# Nanobody variants against a SnoaL-like domain-containing protein

The target is a SnoaL-like domain-containing protein from Colletotrichum.

Target sequence: MDRLAATEGVEPHDSYSRMEPFSASETAIERDLRLRIRDFYRTSDRRDQDERWLDFYTPGARAKVGAQEGETRENIRQLRTAMWSTVSARKHWLTSVVGSATEKGVHVMLRGGVRRKGLDGSEDVFSWAGSAEWVRQDGEWRMDAYRVWLDPWTEIEGELPAVSHF

Starting nanobody sequence: QVQLVESGGALVQPGGSLRLSCAASGFTISGIGFRWYRQAPGKEREWVAYISAGGSYKSYEDSVKGRFTISRDDARNTVYLQMNSLKPEDTAVYYCAKQDPELVPFNLWSWGQGTQVTVSS

Predicted complex (target, then binder):
């Protein structure tokens, strides 16, 4: 298997593109959000994409991952740095995305899984849930708030997504 | 109080087998993933094996694949490492470590005190 560090940024099949439309009557704006969410997780799994990853947040956004949180892009950068400091590769996938309109945009609830390879060669997999407050800013979808709950209780079932770079 | 206590370490000849136990107290292991690590004298700690919370996913460091098996018995609140075909290079203190859901995003784990395994003729 070709490792992620040796083959940059290429997934043999785009597991992120399997998101279903929000509804049968999905608008063009809603489709743009769905694709933006896909791109967020694709970007999240790339070590070399810090600035692009931060562009998914508004300047004053808040994020919480497990026990840690950050406010503003600069503190959110520190969360990303901490998460990447002990891993060499990771791959998220989505199993559910549900959106509900809000005054400023869309509140999104998500479920998915993640595989990780540690710098020490370790491998693990676990499920997660998340919420995000997406808003329109400067013609683009950005998150005002993002939160992830790790769900170690829910065992991953079925076939894991193919990842050519694990 | 929350504790992980490793046991089963011993002196064994090359080619022998040992079964290590990691007994948890003060919490229920159900819903928690576990790892085994080892540390030889003068070396950095290295990862050995992982078992997911439900036991359906297991992974191993390359040098122990096919020889070591991680398992769990949630009813007995214990995680195991079956070690077969032991080699002198397997000599180390073995530690179990539990997943903490709040710290998992940062790859941080909670450790036991360890049990000594010595493989020597």
């Amino acid at each position: 298997m070709d490792r992620l560090a040796a083959t940059e940024g290429v997934e043999p099949h785009d597991s992120y593109s399997r998101m279903e439309p929000f509804s049968a009557s999905e608008t063009a704006i809603e489709r743009d959000l769905r694709l933006r969410i896909r791109d967020f997780y694709r970007t999240s799994d790339r070590r070399d994409q810090d600035e692009r990853w931060l562009d998914f947040y508004t300047p004053g956004a808040r994020a919480k991952v497990g026990a840690q949180e950050g406010e503003t892009r600069e503190n959110i950068r520190q969360l990303r740095t901490a998460m990447w400091s002990t891993v060499s590769a990771r791959k998220h996938w989505l199993t559910s995305v549900v959106g509900s309109a809000t005054e400023k945009g869309v509140h999104v609830m998500l479920r998915g899984g993640v595989r990780r390879k540690g710098l020490d060669g370790s491998e693990d997999v676990f499920s997660w849930a998340g919420s995000a407050e997406w808003v329109r800013q400067d013609g683009e979808w950005r998150m005002d708030a993002y939160r992830v709950w790790l769900d170690p209780w829910t065992e991953i079932e079925g076939e894991l997504p193919a990842v050519s770079h694990f | 109080q929350v504790q992980l206590v490793e046991s089963g370490g011993a002196l064994v000849q090359p080619g022998g087998s040992l079964r290590l136990s990691c007994a948890a107290s003060g919490f229920t292991i159900s819903g928690i993933g576990f790892r085994w690590y080892r540390q030889a004298p003068g070396k950095e700690r290295e990862w050995v094996a992982y078992i997911s919370a439900g036991g359906s996913y297991k992974s191993y460091e390359d040098s122990v694949k096919g020889r070591f098996t991680i398992s769990r018995d949630d009813a007995r609140n214990t995680v195991y490492l079956q070690m077969n075909s032991l080699k002198p290079e397997d000599t180390a203190v073995y530690y179990c470590a539990k997943q903490d859901p709040e710290l998992v995003p940062f790859n941080l784990w909670s450790w036991g005190q360890g049990t000594q395994v010595t493989v020597s003729s």

Every structure and binding effect described here is a computational prediction, not a measurement.

## 1. Arg35Tyr and Tyr50Glu

In the starting binder, the first template, Arg35 forms a salt bridge with target Asp124 and a hydrogen bond to Ser122. Binder Tyr50 rests on target Asp124 and hydrogen-bonds to the Val125 backbone. How do Arg35Tyr and Tyr50Glu alter recognition of the target?

Predicted recognition worsens, and the template stays. No reliable bound arrangement emerges. Removing a positive charge and adding a negative one near target Asp124 is plausibly unfavorable, though neither mutation is tested alone.

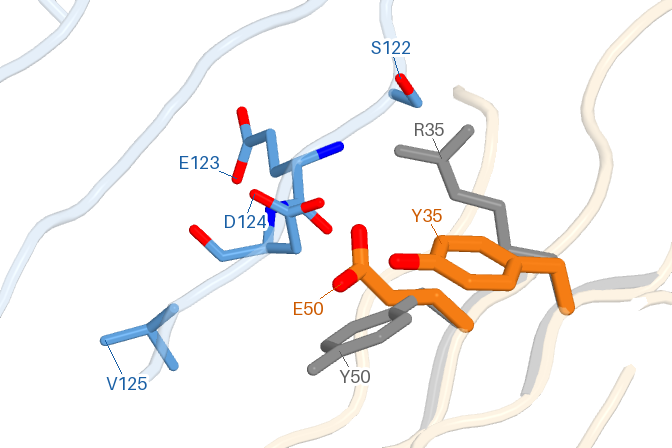
Arg35Tyr and Tyr50Glu overlaid on the template's pose, with old side chains gray, new ones orange, and target Ser122, Glu123, Asp124 and Val125 blue. Here and below, any dashes link polar atoms that lie close in one sampled model; the text follows the consensus of the predictions, so the two can differ.

## 2. Tyr50Pro and Gln99His

Binder Tyr50, in CDR2, meets target Asp124 and Val125, while Gln99, in CDR3, grazes target Phe126 and Pro152. What happens to affinity when Tyr50Pro and Gln99His are introduced?

Predicted affinity falls, so both are dropped. The variant cannot be placed on the target with confidence. Proline removes the aromatic ring and may distort the backbone, but histidine could also contribute.

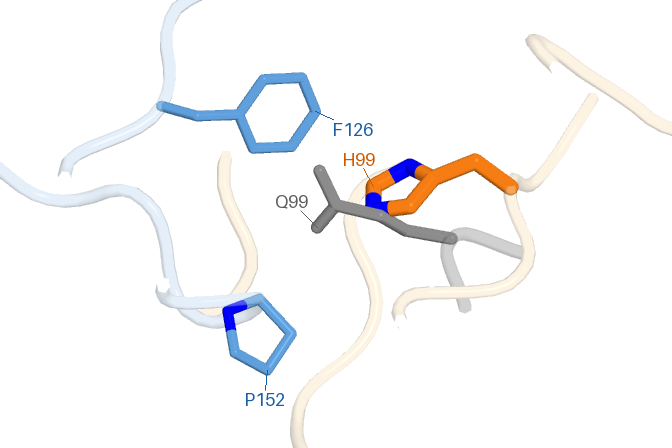
Gln99His beside target Phe126 and Pro152.

## 3. Phe106Leu

In CDR3, Phe106 lies against target Gln68, Ala82 and Met83, and its backbone hydrogen-bonds to Thr86. What is the call on Phe106Leu: keep, cut, or indifferent?

Keep; predicted binding improves, and this variant becomes the template. Leucine preserves those contacts, while binder Arg35 gains a hydrogen bond to the target's Glu123 backbone and binder Pro105 reaches target Gln68. A smaller hydrophobic side chain may let this particular template settle differently against the helical patch.

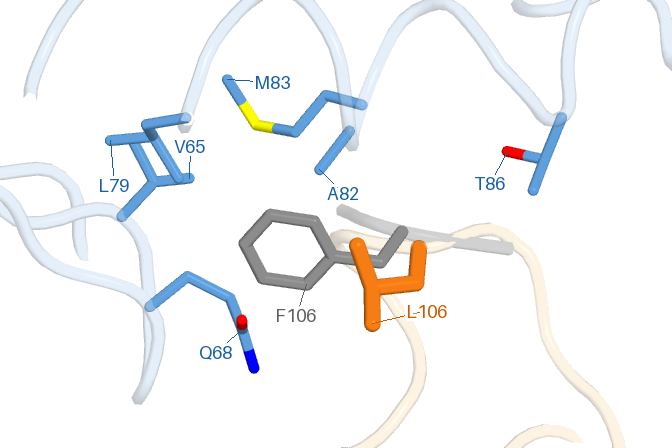
Phe106Leu among target Gln68, Ala82, Met83 and Thr86.

## 4. Tyr50Phe

Binder Tyr50 now touches target Glu123 and Asp124 and hydrogen-bonds to the Val125 backbone. How does Tyr50Phe change the way the binder recognizes the target?

Modeled recognition improves, and Phe50 joins the template. The ring lies against target Asp124 and Val125 without the hydrogen bond. Nearby, binder Tyr57 trades bonds to target Arg115 and Glu123 for contacts with Ile156 and Gly158. The ring seems to be the useful part of residue 50, with the hydroxyl dispensable.

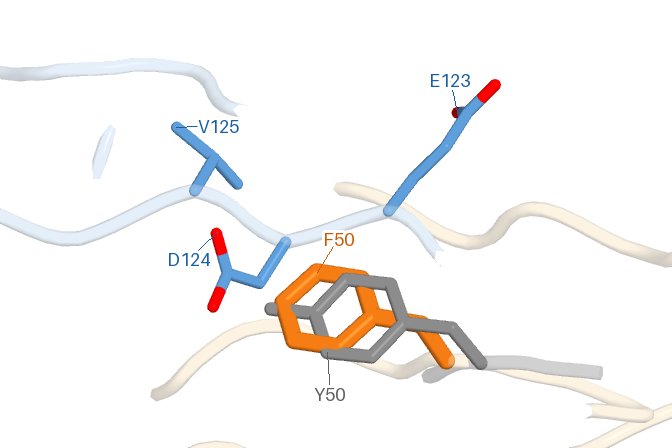
Tyr50Phe next to target Glu123, Asp124 and Val125.

## 5. Glu102Leu and Val104Ser

In CDR3, Glu102 pairs backbone to backbone with target Ala67. Binder Val104 contacts target Phe126 and hydrogen-bonds through its backbone to Arg116. Where does affinity go with Glu102Leu and Val104Ser?

Computed affinity falls sharply, and the template is retained. No dependable pose is found. Serine may give up nonpolar packing on target Phe126, and either mutation could disturb the loop shape behind the backbone bonds.

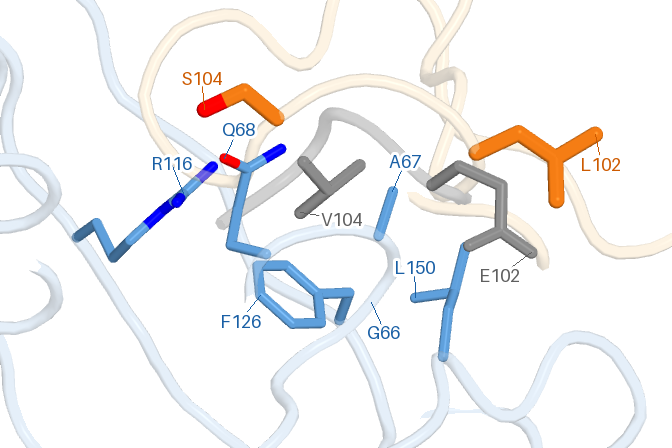
Glu102Leu and Val104Ser superimposed on the template's pose, near target Ala67, Arg116, Phe126 and Leu150.

## 6. Arg35Lys and Ser52Gly

Arg35, in CDR1, makes a salt bridge with target Asp124, packs against it and bonds to the Glu123 backbone. Binder Ser52 only brushes target Val125. Are Arg35Lys and Ser52Gly a keep, a cut, or a matter of indifference?

Cut; binding is predicted to worsen. Lysine retains the salt bridge and bonds to target Ser122, while glycine makes no lasting contact. Charge alone may not replace arginine's broad guanidinium group, or glycine may loosen CDR2.

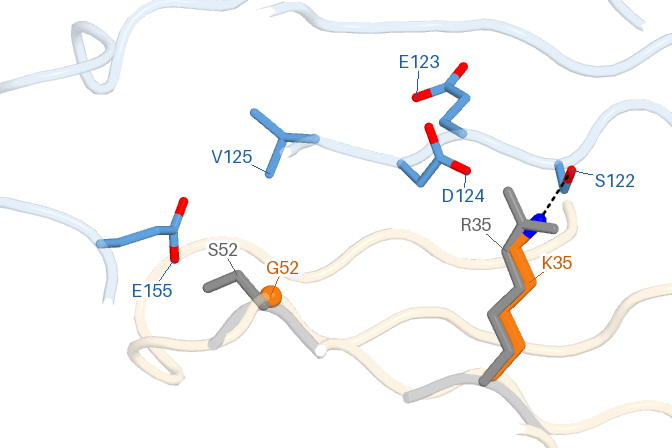
Arg35Lys and Ser52Gly with target Ser122, Glu123, Asp124, Val125 and Glu155.

## 7. Arg35Ser

Binder Arg35 again starts out holding target Asp124 and the Glu123 backbone. What does Arg35Ser alone do to recognition?

Predicted recognition worsens, so arginine stays. Serine has no stable contact with the target. CDR2 gains contacts with target Pro152 and Trp153 but loses those with Ile156 and Gly158. This single mutation suggests that a long, positive side chain reaching target Asp124 is valuable.

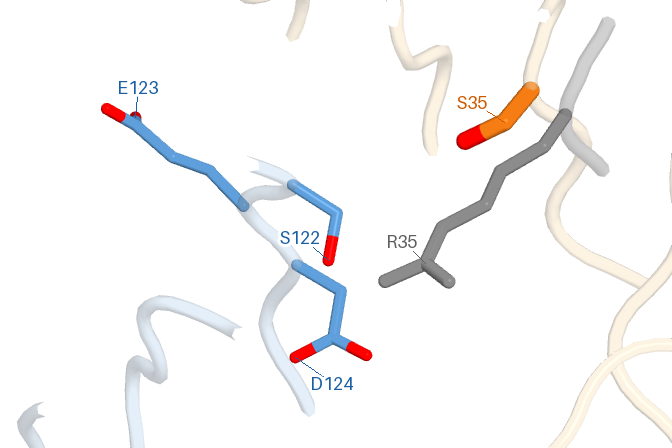
Arg35Ser facing target Ser122, Glu123 and Asp124.

## 8. Ser52Asn and Gln99Glu

Binder Ser52 skims target Val125, and binder Gln99 has only marginal contact with target Val125, Phe126 and Leu150. How does affinity respond to Ser52Asn and Gln99Glu?

Predicted affinity rises, and both enter the template. Asn52 has no persistent target partner, and Glu99 just grazes target Phe126, so their own contacts do not explain the gain. Elsewhere, binder Tyr37 and Ser59 gain hydrogen bonds to target Asp120 and the Glu123 backbone, respectively, while some other contacts lapse. The benefit may be indirect and cannot be assigned to either mutation.

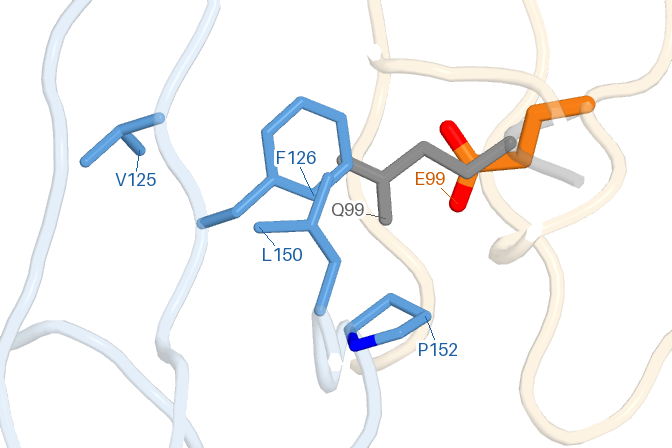
Gln99Glu near target Val125, Phe126, Leu150 and Pro152.

## 9. Ser59Arg

Ser59, in CDR2, sits against target Glu123 and hydrogen-bonds to its backbone. Is Ser59Arg one to keep, to cut, or to shrug at?

Cut; modeled binding is much worse. No trustworthy complex is obtained, leaving the cause uncertain. Arginine might look like a partner for target Glu123, but target Arg115 is also nearby and could repel it.

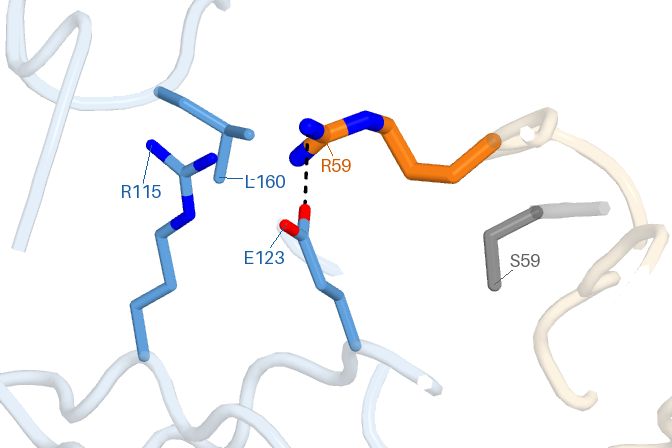
Ser59Arg with target Arg115, Glu123 and Leu160.

## 10. Phe50His and Leu106His

Binder Phe50 rests on target Asp124, and binder Leu106 on target Gln68, Ala82 and Met83. How is recognition affected by Phe50His and Leu106His?

Computed recognition worsens greatly, and neither is kept. His50 still touches target Asp124, but His106 finds no steady partner. The binder shifts, losing CDR3 backbone bonds to target Ala67 and Arg116. A polar ring probably suits the Ala82 and Met83 patch poorly, although His50 may share the blame.

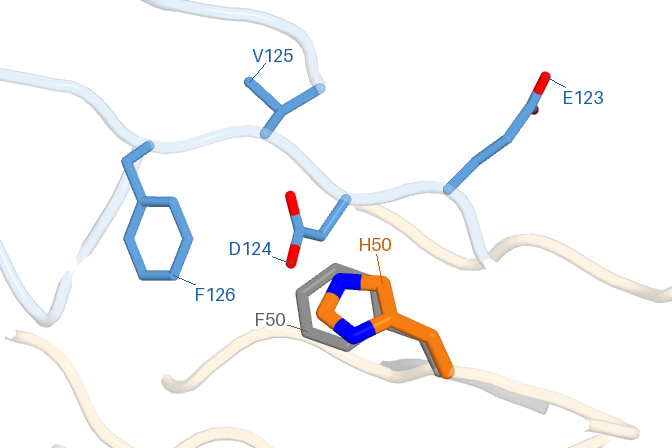
Phe50His alongside target Glu123, Asp124, Val125 and Phe126.

## 11. Asn107Gly

Asn107, in CDR3, leans on target Thr86 and hydrogen-bonds to its backbone and to target Arg116. What becomes of affinity with Asn107Gly?

Predicted affinity holds about steady, and the template keeps asparagine. Glycine makes only glancing contact with target Thr86. The lost hydrogen bonds may bring little net benefit, perhaps because water can satisfy the same groups.

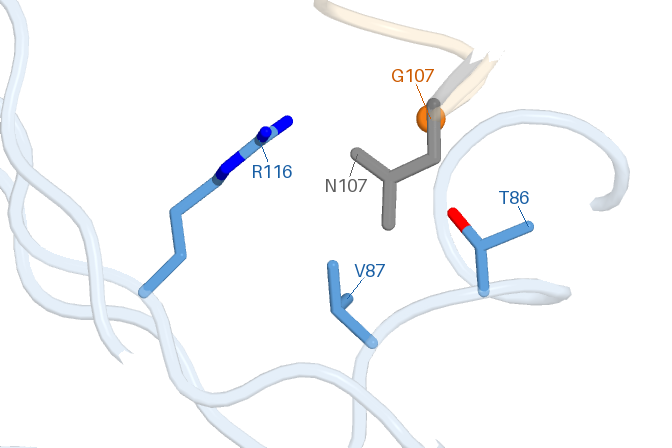
Asn107Gly beside target Thr86, Val87 and Arg116.

## 12. Ser59Phe

Binder Ser59 still touches target Glu123 and bonds to its backbone. What is the verdict on Ser59Phe: keep, cut, or indifferent?

Indifferent; expected binding is essentially flat, and serine stays. Phenylalanine spreads across target Arg115, Glu123, Asp124, Val125 and Leu160, and this packing may merely offset the lost hydrogen bond. Since a large ring fits, size alone is unlikely to explain the result with Ser59Arg.

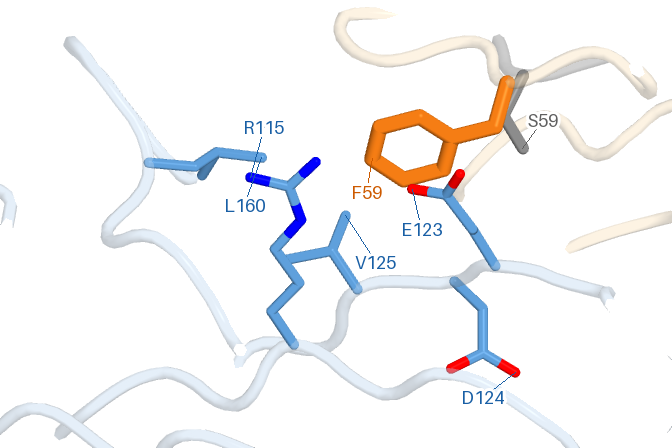
Ser59Phe among target Arg115, Glu123, Asp124, Val125 and Leu160.

## 13. Val104Thr and Asn107Val

Binder Val104 nestles against target Phe126 and Leu150, with its backbone bonded to Arg116. Binder Asn107 bonds to target Thr86 and Arg116. How do Val104Thr and Asn107Val alter recognition?

Predicted recognition is far poorer, so the template stands. No convincing pose emerges. Because position 107 tolerates glycine, suspicion falls on threonine's hydroxyl in a nonpolar site. However, a branched valine at 107 could strain the loop in ways glycine does not.

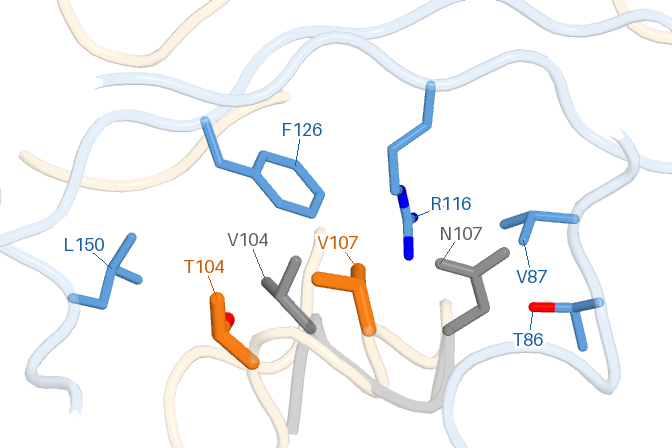
Val104Thr and Asn107Val near target Thr86, Arg116, Phe126 and Leu150.

## 14. Leu106Phe

Binder Leu106 covers target Gln68, Ala82 and Met83. What happens to affinity when Leu106Phe restores the starting residue?

Computed affinity is about the same, and leucine remains. Phenylalanine keeps those contacts and also reaches target Leu79. Leucine's earlier advantage does not recur in this template, suggesting that it depends on the surrounding sequence and that either hydrophobic residue can serve.

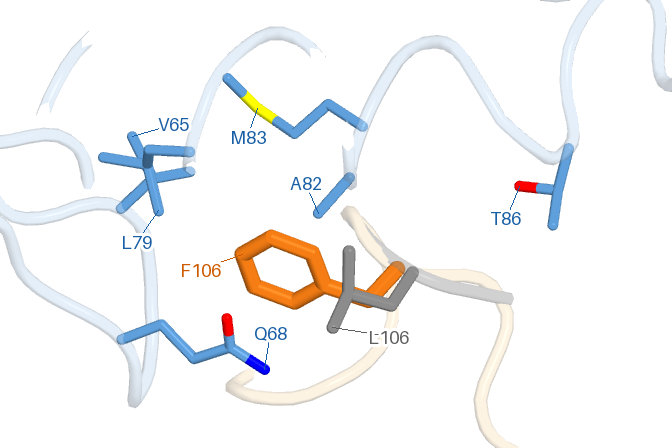
Leu106Phe with target Gln68, Leu79, Ala82 and Met83.

## 15. Tyr57Phe and Pro101Tyr

Tyr57, in CDR2, lies across target Asp124, Val125 and Leu160, while Pro101, in CDR3, scarcely reaches target Leu150. Keep, cut, or indifferent for Tyr57Phe with Pro101Tyr?

Cut; predicted binding worsens severely. Phe57 retains its packing and adds target Arg115, and Tyr101 meets target Phe126 and Pro152. Yet CDR3 loses contacts with target Gly66 and Met83. Proline may help shape that loop, but the contacts do not readily explain so large a drop, and the lost hydroxyl at 57 could matter too.

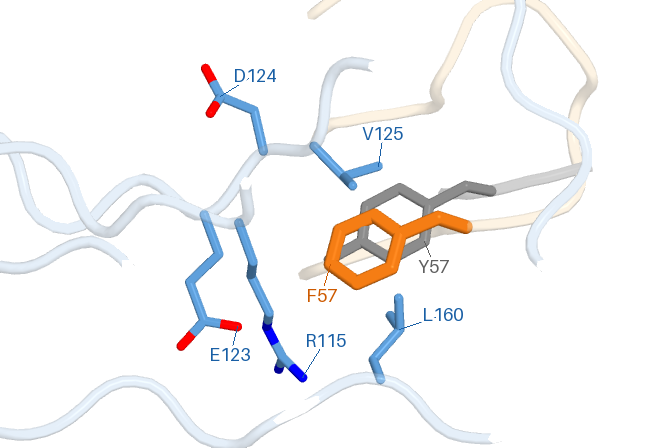
Tyr57Phe beside target Arg115, Asp124, Val125 and Leu160.

## 16. Gly54Leu and Pro105Gly

Gly54, in CDR2, lightly touches target Glu155, and Pro105, in CDR3, presses on target Val65 and Met83. How does recognition change with Gly54Leu and Pro105Gly?

Modeled recognition is roughly unchanged, and neither is adopted. Leu54 packs against target Trp153 and Glu155, whereas Gly105 only skims target Met83, Thr86 and Arg116. A gain in one loop may balance a loss in the other, or both effects may be small.

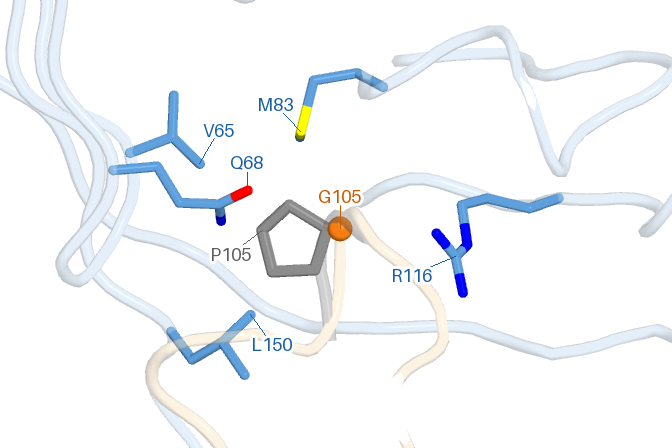
Pro105Gly among target Val65, Gln68, Met83, Arg116 and Leu150.

## The best design and what the target wants

The best design is variant 8, which carries Tyr50Phe, Ser52Asn, Gln99Glu and Phe106Leu. It is predicted to bind far better than the start, and its interface is modeled with confidence.

Final sequence: QVQLVESGGALVQPGGSLRLSCAASGFTISGIGFRWYRQAPGKEREWVAFINAGGSYKSYEDSVKGRFTISRDDARNTVYLQMNSLKPEDTAVYYCAKEDPELVPLNLWSWGQGTQVTVSS

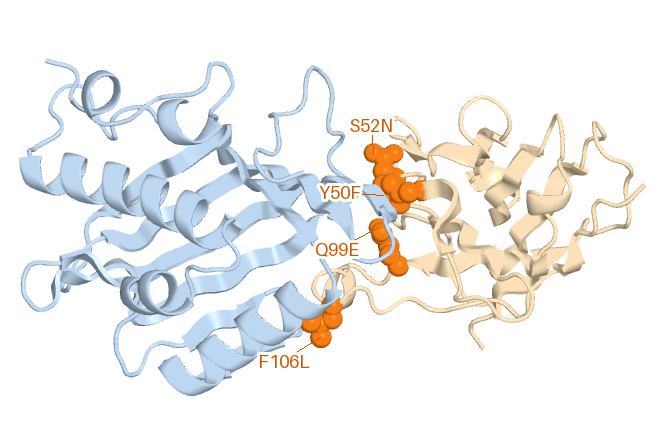
The whole final complex, with the target pale blue, the binder pale orange and side chains that differ from the start as orange spheres.

Along the target's strand around Asp124, the predictions favor arginine at binder position 35 for the salt bridge and phenylalanine at 50 for packing. Binder Trp47 and Tyr57 add aromatic contacts along the same stretch. Binder Asn52 and Glu99 are favored as a pair, despite little direct contact.

In CDR3, the predictions favor valine at 104 against target Phe126 and Leu150, and leucine or phenylalanine at 106 against target Ala82 and Met83. They also favor preserving the loop's backbone bonds to target Ala67 and Arg116, which makes binder Pro101 and Glu102 prudent to retain. Binder position 107 tolerates glycine, and 59 in CDR2 accepts serine or phenylalanine.

The predictions argue against serine at binder position 35 and arginine at 59. On the less certain evidence of paired mutations, they also discourage polar side chains at 104 and 106, and glutamate, proline or histidine at 50. Added contacts alone do not reliably improve predicted binding.